# Side-chain swaps in a minibinder against a plasmid stabilization protein

The target is a plasmid stabilization protein from Pseudomonadota.

Target sequence: MRLLRIHAAAAEEAAEAAAWYEKERPGLGADFEHAVDAALDLLEQEVVPLTSMPGVAGARGVKRLMLRRFPYAVIVRERDTEIFVIAFAH

Starting binder: MRRRRRPFSASLRRLLRRLAAALERMSREAERLLDALFAAAADPEEIDDVYLMILGRIAHYYPDPSGRELTRILDRKHRRFRRRVAAR

In silico complex, binder last:
């Protein structure tokens, strides 16, 4: 059983992206937030194995999950007891 | 480890944002920003967090061999700044 944690800096990235999408079109920011929530649910449920990053990143437990509909990657550090969301990368 | 994770300072957040944008563009500016970014980190935990954030972005944006080269530079700087903070 692993705890999902989100670094404050990553949370800010997601919030900024959602705000930007909402300015582009009403409701699009909410769609982005729903995509983020869906990704976080997958991480908590451990439903799908995450993709290890190549090289040193993979050796350090850094993994990636792409958001649906949006060109953003959720970058995490995965450990036995914790999944730590460290970035929302465009 | 039982340390509470504080929010990044304004200067650290600004540098991280600049470096993230430079990495997305694969700009040479990214390498030049690494020293400033690590220097702005307040303690070993922030240095390690910043390291992971940059490592993941390099792996996300950079194909090999440039990804491996930049990662070696990142690792060297991480070790250097980690030692500096530990000595204080």
């Amino acid at each position: 059983m692993r705890l999902l944690r989100i670094h404050a800096a990553a949370a800010e990235e997601a919030a900024e992206a959602a705000a930007w999408y909402e300015k582009e079109r009403p409701g699009l920011g909410a769609d982005f937030e729903h995509a983020v929530d869906a990704a976080l649910d997958l991480l908590e449920q451990e439903v799908v194995p995450l993709t290890s990053m190549p090289g040193v990143a993979g050796a350090r437990g850094v993994k990636r999950l792409m958001l649906r509909r949006f060109p953003y990657a959720v970058i995490v550090r995965e450990r036995d007891t914790e999944i730590f969301v460290i970035a929302f990368a465009h | 480890m039982r340390r509470r994770r504080r929010p990044f300072s304004a200067s650290l957040r600004r540098l991280l944002r600049r470096l993230a944008a430079a990495l997305e563009r694969m700009s040479r500016e990214a390498e030049r920003l690494l020293d400033a970014l690590f220097a702005a980190a307040a303690d070993p935990e922030e240095i390690d967090d910043v390291y992971l954030m940059i490592l993941g972005r390099i792996a996300h944006y950079y194909p090999d061999p440039s990804g491996r080269e930049l990662t070696r530079i990142l690792d060297r700087k991480h070790r250097r700044f980690r030692r500096r903070v530990a000595a204080r």

All structures and binding effects here were computed, and none was tested experimentally.

## Design 1: L52A + D75E

Binder Leu52, in helix 3, rested against target Arg77, while Asp75, in helix 4, grazed target Val56. Of the two designs, the starting one was by far the better predicted binder.

Glu75 formed a salt bridge with target Arg60, but Ala52 hardly reached the target, and hydrogen bonds to target His7 and His90 disappeared. Shortening the leucine may have removed support for helix 3.

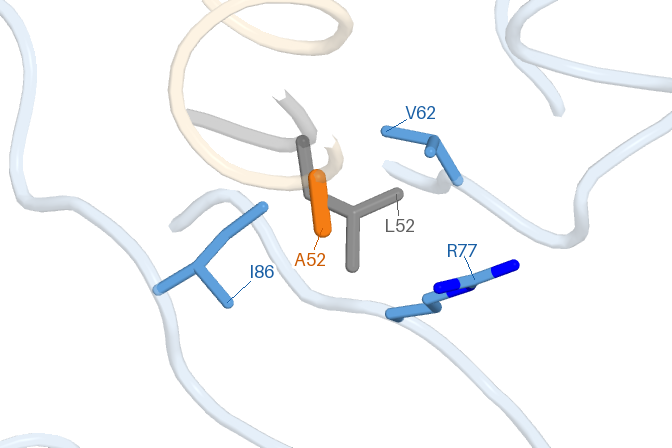
L52A near target Val62, Arg77 and Ile86, with the old side chain gray, the new one orange and target residues blue. Dashes in these pictures mark polar contacts in a single prediction; some don't hold up in repeat predictions, and the text doesn't count them.

## Design 2: D49R + R57F

In binder helix 3, Asp49 hydrogen-bonded to target His7, and Arg57 paired with target Glu13 while touching Ala89. In the starting design, these swaps appeared highly unfavorable to predicted binding.

No reliable complex emerged. Reversing one charge and removing another probably disrupted both polar pairings.

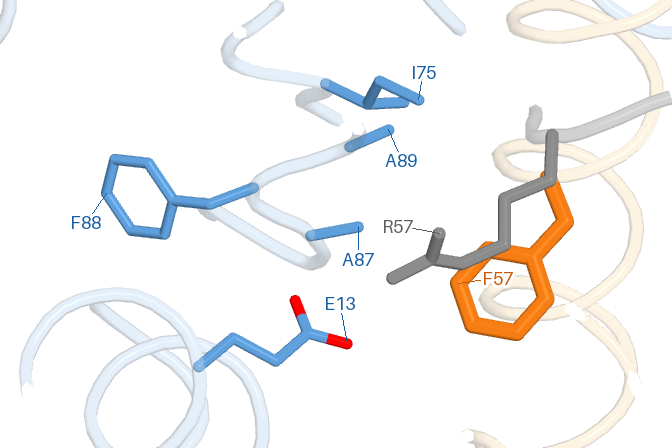
R57F laid onto the earlier pose, near target Glu13, Ile75 and Ala87 to Ala89.

## Design 3: R5Q + H60I

Binder Arg5, in the opening loop, touched target Phe84 and lay near the target's own, like-charged Arg5. Binder His60, in helix 3, hydrogen-bonded to target Arg64. With both swaps introduced, predicted binding weakened sharply.

Gln5 made a backbone hydrogen bond with target Ile6, and Ile60 met target Met53 and Ile75. Isoleucine could not bond to Arg64, however, and contacts with target Val56, Ala89 and His90 vanished, perhaps outweighing the gains.

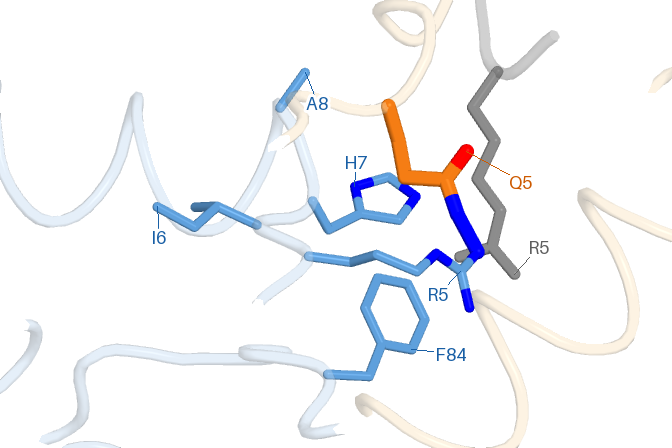
R5Q near target Arg5 to Ala8 and Phe84, with the old binder laid onto the new pose.

## Design 4: L55I + Y61K

In binder helix 3, Leu55 lay against target Val56, Ala57 and Arg60, and Tyr61 against target His90. This entry was a large predicted regression from the starting design.

The binder's placement became uncertain. Isoleucine branches closer to the backbone than leucine, and lysine lacks tyrosine's flat ring, so either could have spoiled the fit.

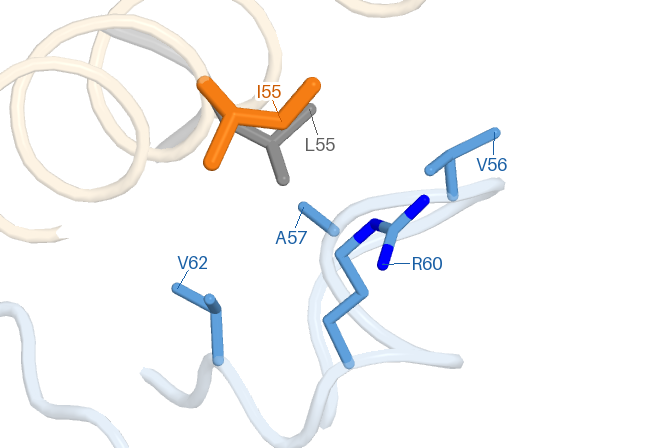
L55I near target Val56, Ala57, Arg60 and Val62.

## Design 5: R5E + M53Y

Binder Arg5 sat by target Arg5 and Phe84, while binder Met53, in helix 3, nestled against target His7 and Ile86. What these swaps did was greatly reduce predicted binding.

Glu5 gained a salt bridge with target Arg5. Tyr53 turned to target Ala9 and Glu13, leaving methionine's partners, and binder Asp49 lost its bond to His7. A rigid ring may suit this spot less than a flexible chain.

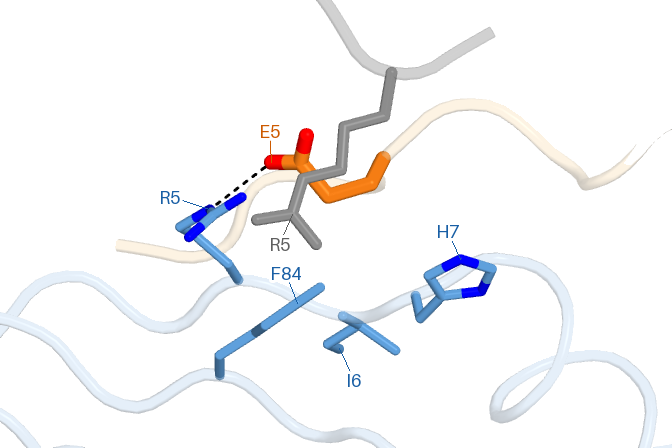
R5E near target Arg5, Ile6, His7 and Phe84, with the old binder laid onto the new pose.

## Design 6: D49L + L52A

Binder Asp49 bonded to target His7, and Leu52 leaned on target Arg77. Between this variant and the starting design, the prediction strongly favored the latter.

No dependable pose was found. Leucine cannot make aspartate's hydrogen bond and alanine has little reach, so neighboring supports were plausibly lost together.

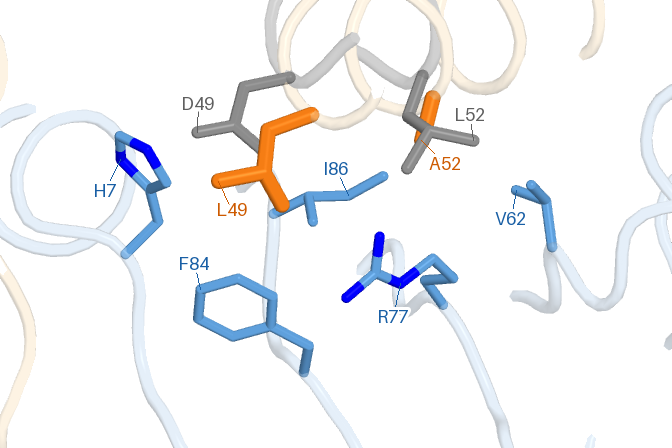
D49L + L52A near target His7, Val62, Arg77, Phe84 and Ile86.

## Design 7: Y51F + H60N

Binder Tyr51, in helix 3, brushed target Val56 and Arg60, and binder His60 bonded to target Arg64. The pair seemed very detrimental to predicted binding.

Yet Phe51 lay against target Arg60, and Asn60 kept the Arg64 bond while touching target Ile75. The contacts did not explain the decline.

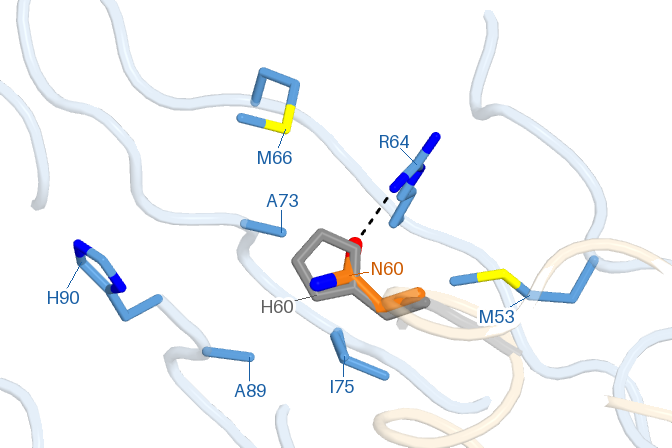
H60N near target Met53, Arg64, Met66, Ala73, Ile75, Ala89 and His90.

## Design 8: G56R + Y61T

Binder Gly56, in helix 3, skimmed target Met53, Val62 and Ile75, while Tyr61 rested on target His90. Once these swaps were made, expected binding fell steeply.

The complex could not be modeled with confidence. Arginine probably crowded a nonpolar spot that glycine already approached closely, and threonine removed the ring beside His90.

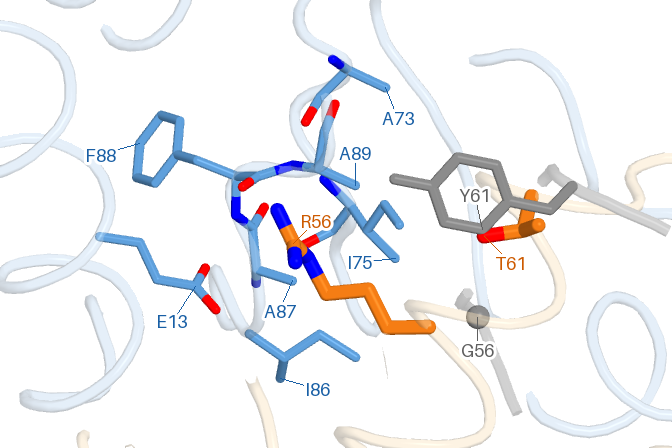
G56R + Y61T laid onto the earlier pose, near target Glu13, Ala73, Ile75 and Ile86 to Ala89.

## Design 9: R57K + G67R

Binder Arg57 contacted target Glu13 and Ala89, whereas Gly67, in helix 4, had no consistent partner. This entry was a predicted improvement, and both swaps were carried forward in the best design so far.

Lys57 preserved the Glu13 salt bridge, and Arg67 reached target Pro54. Binder His60 gained a bond to the backbone of target His90, although binder Leu55 left target Arg60. Keeping the charge while extending the interface may have helped, but neither swap was tested alone.

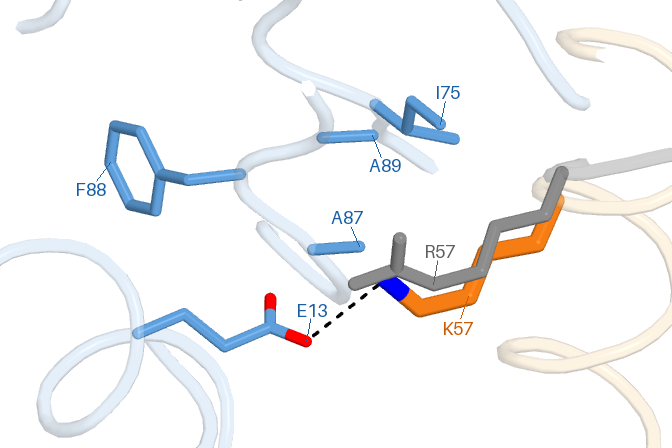
R57K near target Glu13, Ile75 and Ala87 to Ala89.

## Design 10: Y51D + M53Y

Binder Tyr51 now lay along target Arg60 and hydrogen-bonded to it, while binder Met53 touched target His7, Ala9 and Ile86. The effect of these swaps was a large drop in predicted binding.

No trustworthy pose resulted. Aspartate could complement arginine's charge but lacks tyrosine's reach, and a ring at position 53 may again have fitted poorly.

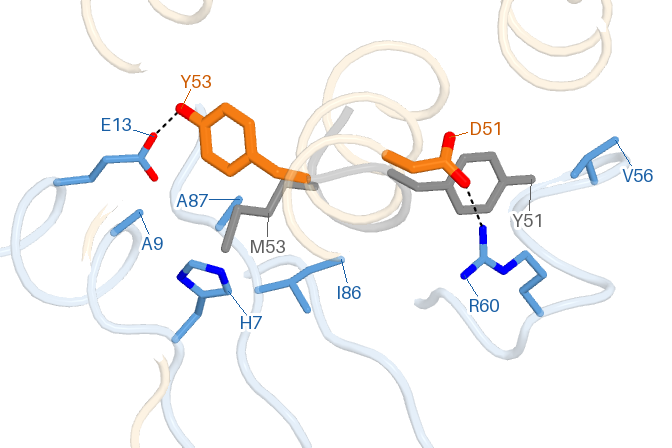
Y51D + M53Y near target His7, Ala9, Glu13, Val56, Arg60, Ile86 and Ala87.

## Design 11: M53V + H60Y

Binder Met53 covered target His7, Ala9 and Ile86. Binder His60 touched target Ile75 and bonded to Arg64 and the His90 backbone. Of this variant and the best design so far, the variant was much the weaker predicted binder.

Val53 only grazed Ile86. Tyr60 spread over target Met53, Ala73, Ile75, Ala89 and His90 without histidine's hydrogen bonds, and binder Glu24 lost His90. Broader packing apparently could not offset these losses.

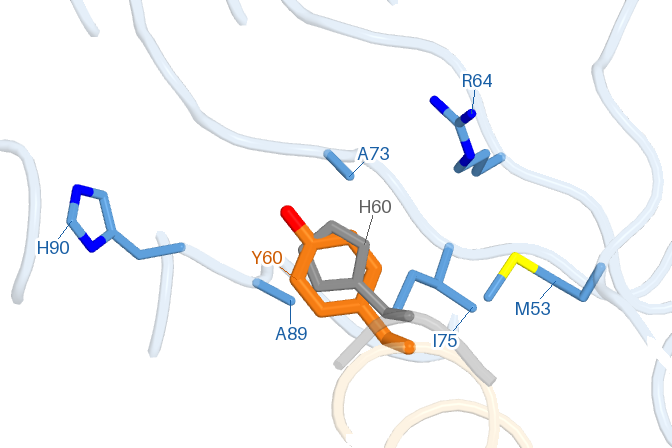
H60Y near target Met53, Arg64, Ala73, Ile75, Ala89 and His90.

## Design 12: R13K + H60R

Binder Arg13, in helix 1, formed a salt bridge with target Glu12, and binder His60 linked target Arg64 and His90. Placed in the best design so far, the swaps looked highly unfavorable to modeled binding.

The binder had no convincing placement. Lysine conserved the charge at 13, so the likelier problem was a long, positive side chain at 60, beside target Arg64.

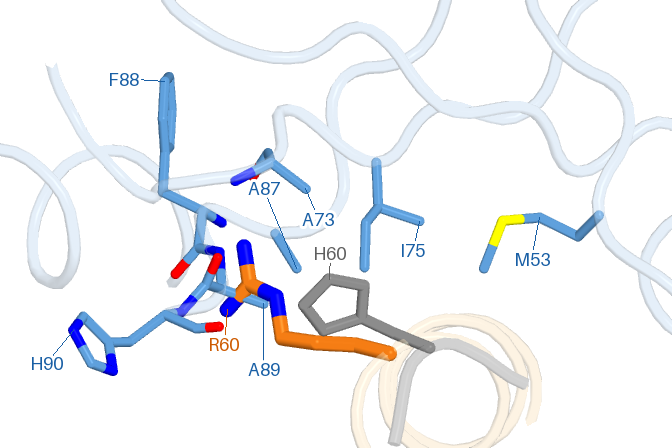
H60R laid onto the earlier pose, near target Met53, Ala73, Ile75 and Ala87 to His90.

## Design 13: R6T + D49E

Binder Arg6, in the opening loop, had no lasting target contact, while Asp49 touched and hydrogen-bonded to target His7. With these swaps introduced, predicted binding improved, and both joined R57K + G67R in the best design so far.

Thr6 also lacked a steady partner, and Glu49 kept the same His7 interactions. The longer acid may have reached more comfortably, though the contacts showed no clear cause.

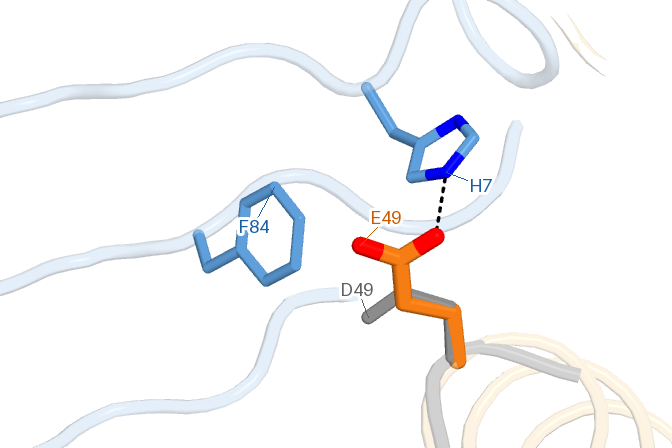
D49E near target His7 and Phe84.

## Design 14: A20R + L55I

Binder Ala20, in helix 1, had no stable partner, and Leu55 rested on target Val56 and Ala57. This entry marked a large predicted step back from the best design so far.

Arg20 paired with target Glu13, and Ile55 kept leucine's partners. However, the pose shifted, and binder Glu24 and Tyr61 lost their hydrogen bonds to target His90, which probably cost more than the new salt bridge supplied.

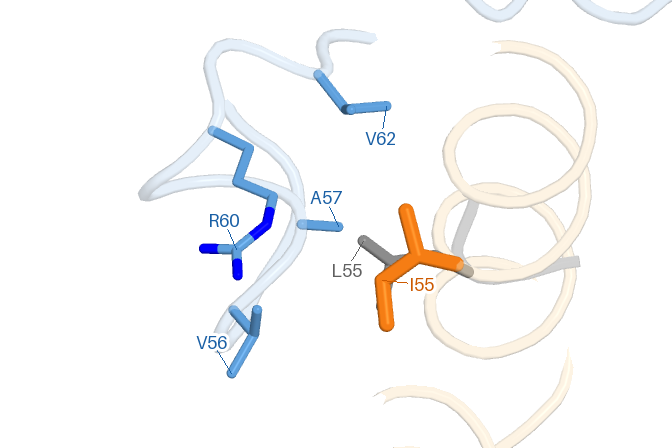
L55I near target Val56, Ala57, Arg60 and Val62.

## Design 15: D43T + E49D

Binder Asp43, in a loop, made no regular target contact, and Glu49 bonded to target His7. Together, the swaps reduced predicted binding.

Thr43 found no partner. Asp49 touched target His7 and Phe84 without the hydrogen bond, and binder Glu24 and Tyr61 lost contacts with target His90. Aspartate had made the His7 bond in earlier designs, so its shorter reach was at most a partial explanation.

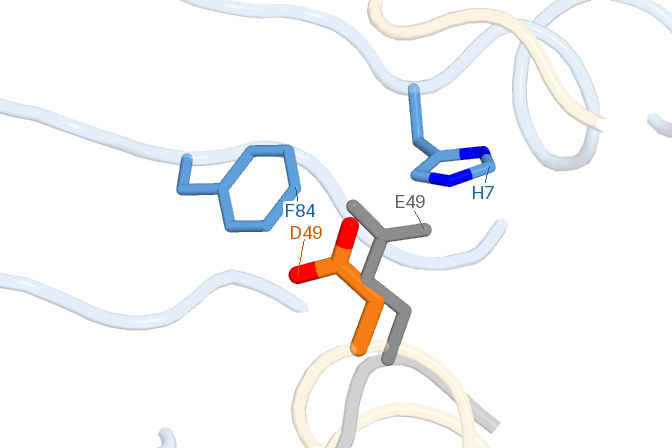
E49D near target His7 and Phe84.

## Design 16: I47V + M53V

In binder helix 3, Ile47 had no persistent target contact, and Met53 lay against target His7 and Ile86. Of the two, the best design so far was a better predicted binder than this variant.

Val47 remained unengaged and Val53 kept methionine's partners, but the pose moved. Binder Glu49 traded its His7 bond for a salt bridge with target Arg5, and Glu24 left target His90. Shorter side chains may have reseated the helix.

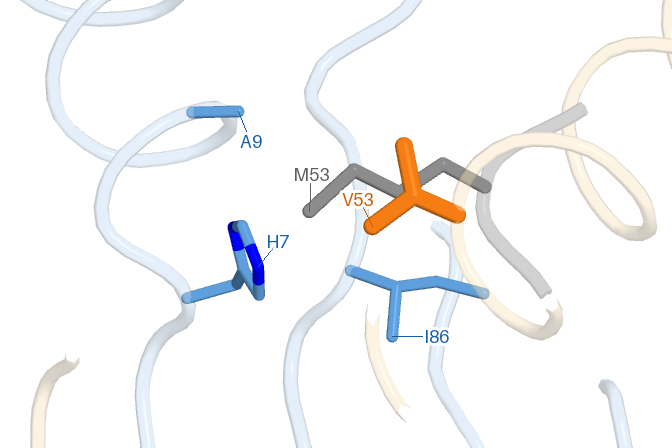
M53V near target His7, Ala9 and Ile86.

## Design 17: E49D + M53V

Binder Glu49 and Met53 both contacted target His7, with Met53 also touching Ile86. Combined, these swaps appeared strongly unfavorable to predicted binding.

In a shifted pose, Val53 retained both partners, but Asp49 turned to target Arg5 and Phe84. Binder Glu24 lost target His90, and Leu55 lost target Val56. The decline exceeded those in designs 15 and 16, suggesting that the two shortenings compounded each other.

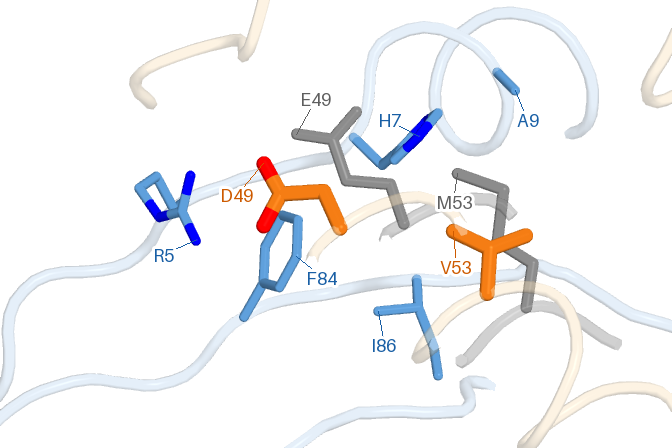
E49D + M53V near target Arg5, His7, Ala9, Phe84 and Ile86.

## Design 18: A20R + Y51F

Binder Ala20 lacked a steady contact, while Tyr51 lay along target Arg60 and bonded to it. When both were swapped, expected binding weakened.

Arg20 found no firm partner, and Phe51 kept the packing without the hydrogen bond. The pose shifted, separating binder Glu24 from target His90 and binder Met53 from target Ile86. Either the added bulk or the missing hydroxyl could have contributed.

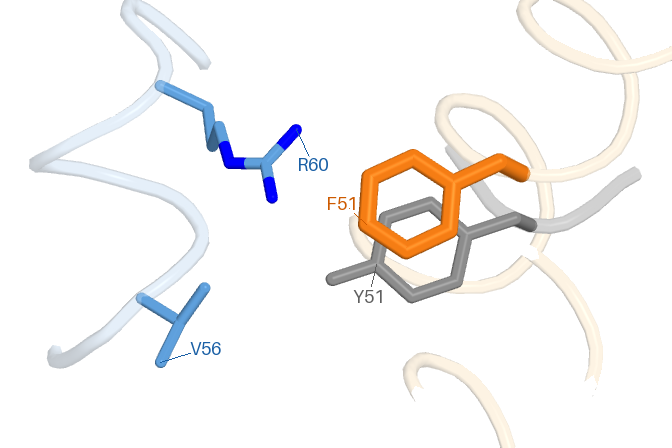
Y51F near target Val56 and Arg60.

## Design 19: A20R + K57L

Binder Ala20 had no regular partner, and Lys57 formed a salt bridge with target Glu13. This entry was a predicted regression from the best design so far.

Arg20 took over Glu13 and bonded to the backbone of target Phe88, while Leu57 only brushed target Ile75, Ala87 and Ala89. Binder Glu24 and Tyr61 no longer packed against target His90, so relocating the salt bridge may have loosened that edge.

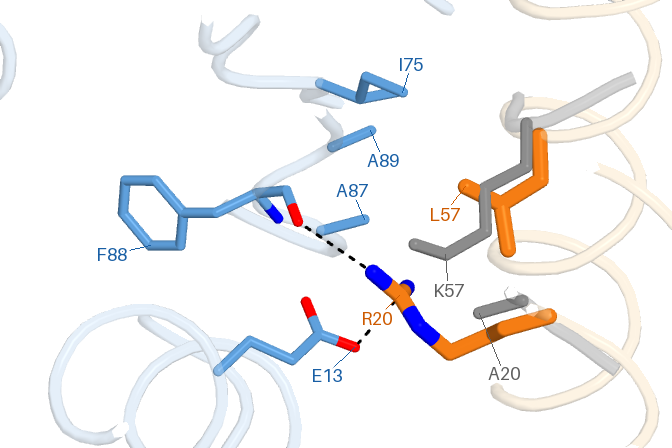
A20R + K57L near target Glu13, Ile75 and Ala87 to Ala89.

## The final design and what the target favors

The overall best was design 13, carrying R6T + D49E + R57K + G67R. It had a confidently modeled interface and far better predicted binding than the start.

Final binder: MRRRRTPFSASLRRLLRRLAAALERMSREAERLLDALFAAAADPEEIDEVYLMILGKIAHYYPDPSRRELTRILDRKHRRFRRRVAAR

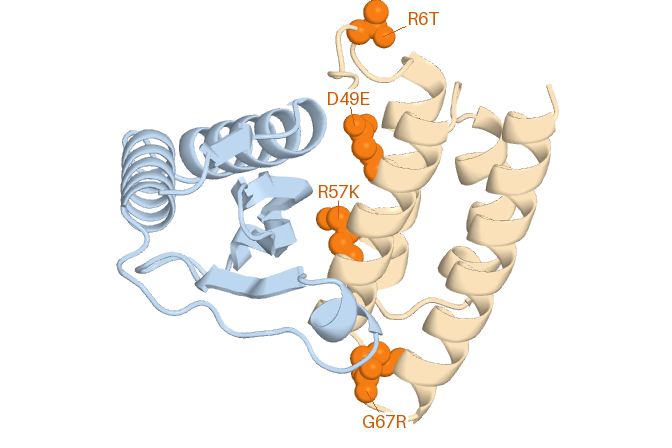
The whole final complex, with the target pale blue, the binder pale orange and side chains that differ from the start as orange spheres.

Binder helix 3 carried most of the interface. The predictions favored an acid at 49, preferably glutamate, for target His7, and a positive residue at 57 for target Glu13. They favored tyrosine at 51 for target Arg60, leucine at 52 for target Arg77, methionine at 53 for target His7 and Ile86, and leucine at 55 for target Val56 and Ala57. Position 56 appeared best left small.

Binder His60 bonded to target Arg64 and, with Glu24 and Tyr61, held target His90, where many weaker variants lost contacts. Around this core, binder Arg13 and Arg17 paired with target Glu12 and Glu16, Phe8 met target His7 and Ala9, Arg67 reached target Pro54, and Thr71 touched target Val56.

Because swaps came in pairs, individual preferences remain inferences. The predictions favored conserving the charges at binder positions 49 and 57, and avoiding arginine at 20, tyrosine or valine at 53, and replacements for His60 or Tyr61. New salt bridges and loop contacts generally did not compensate for loosening the hold on target His7 or His90.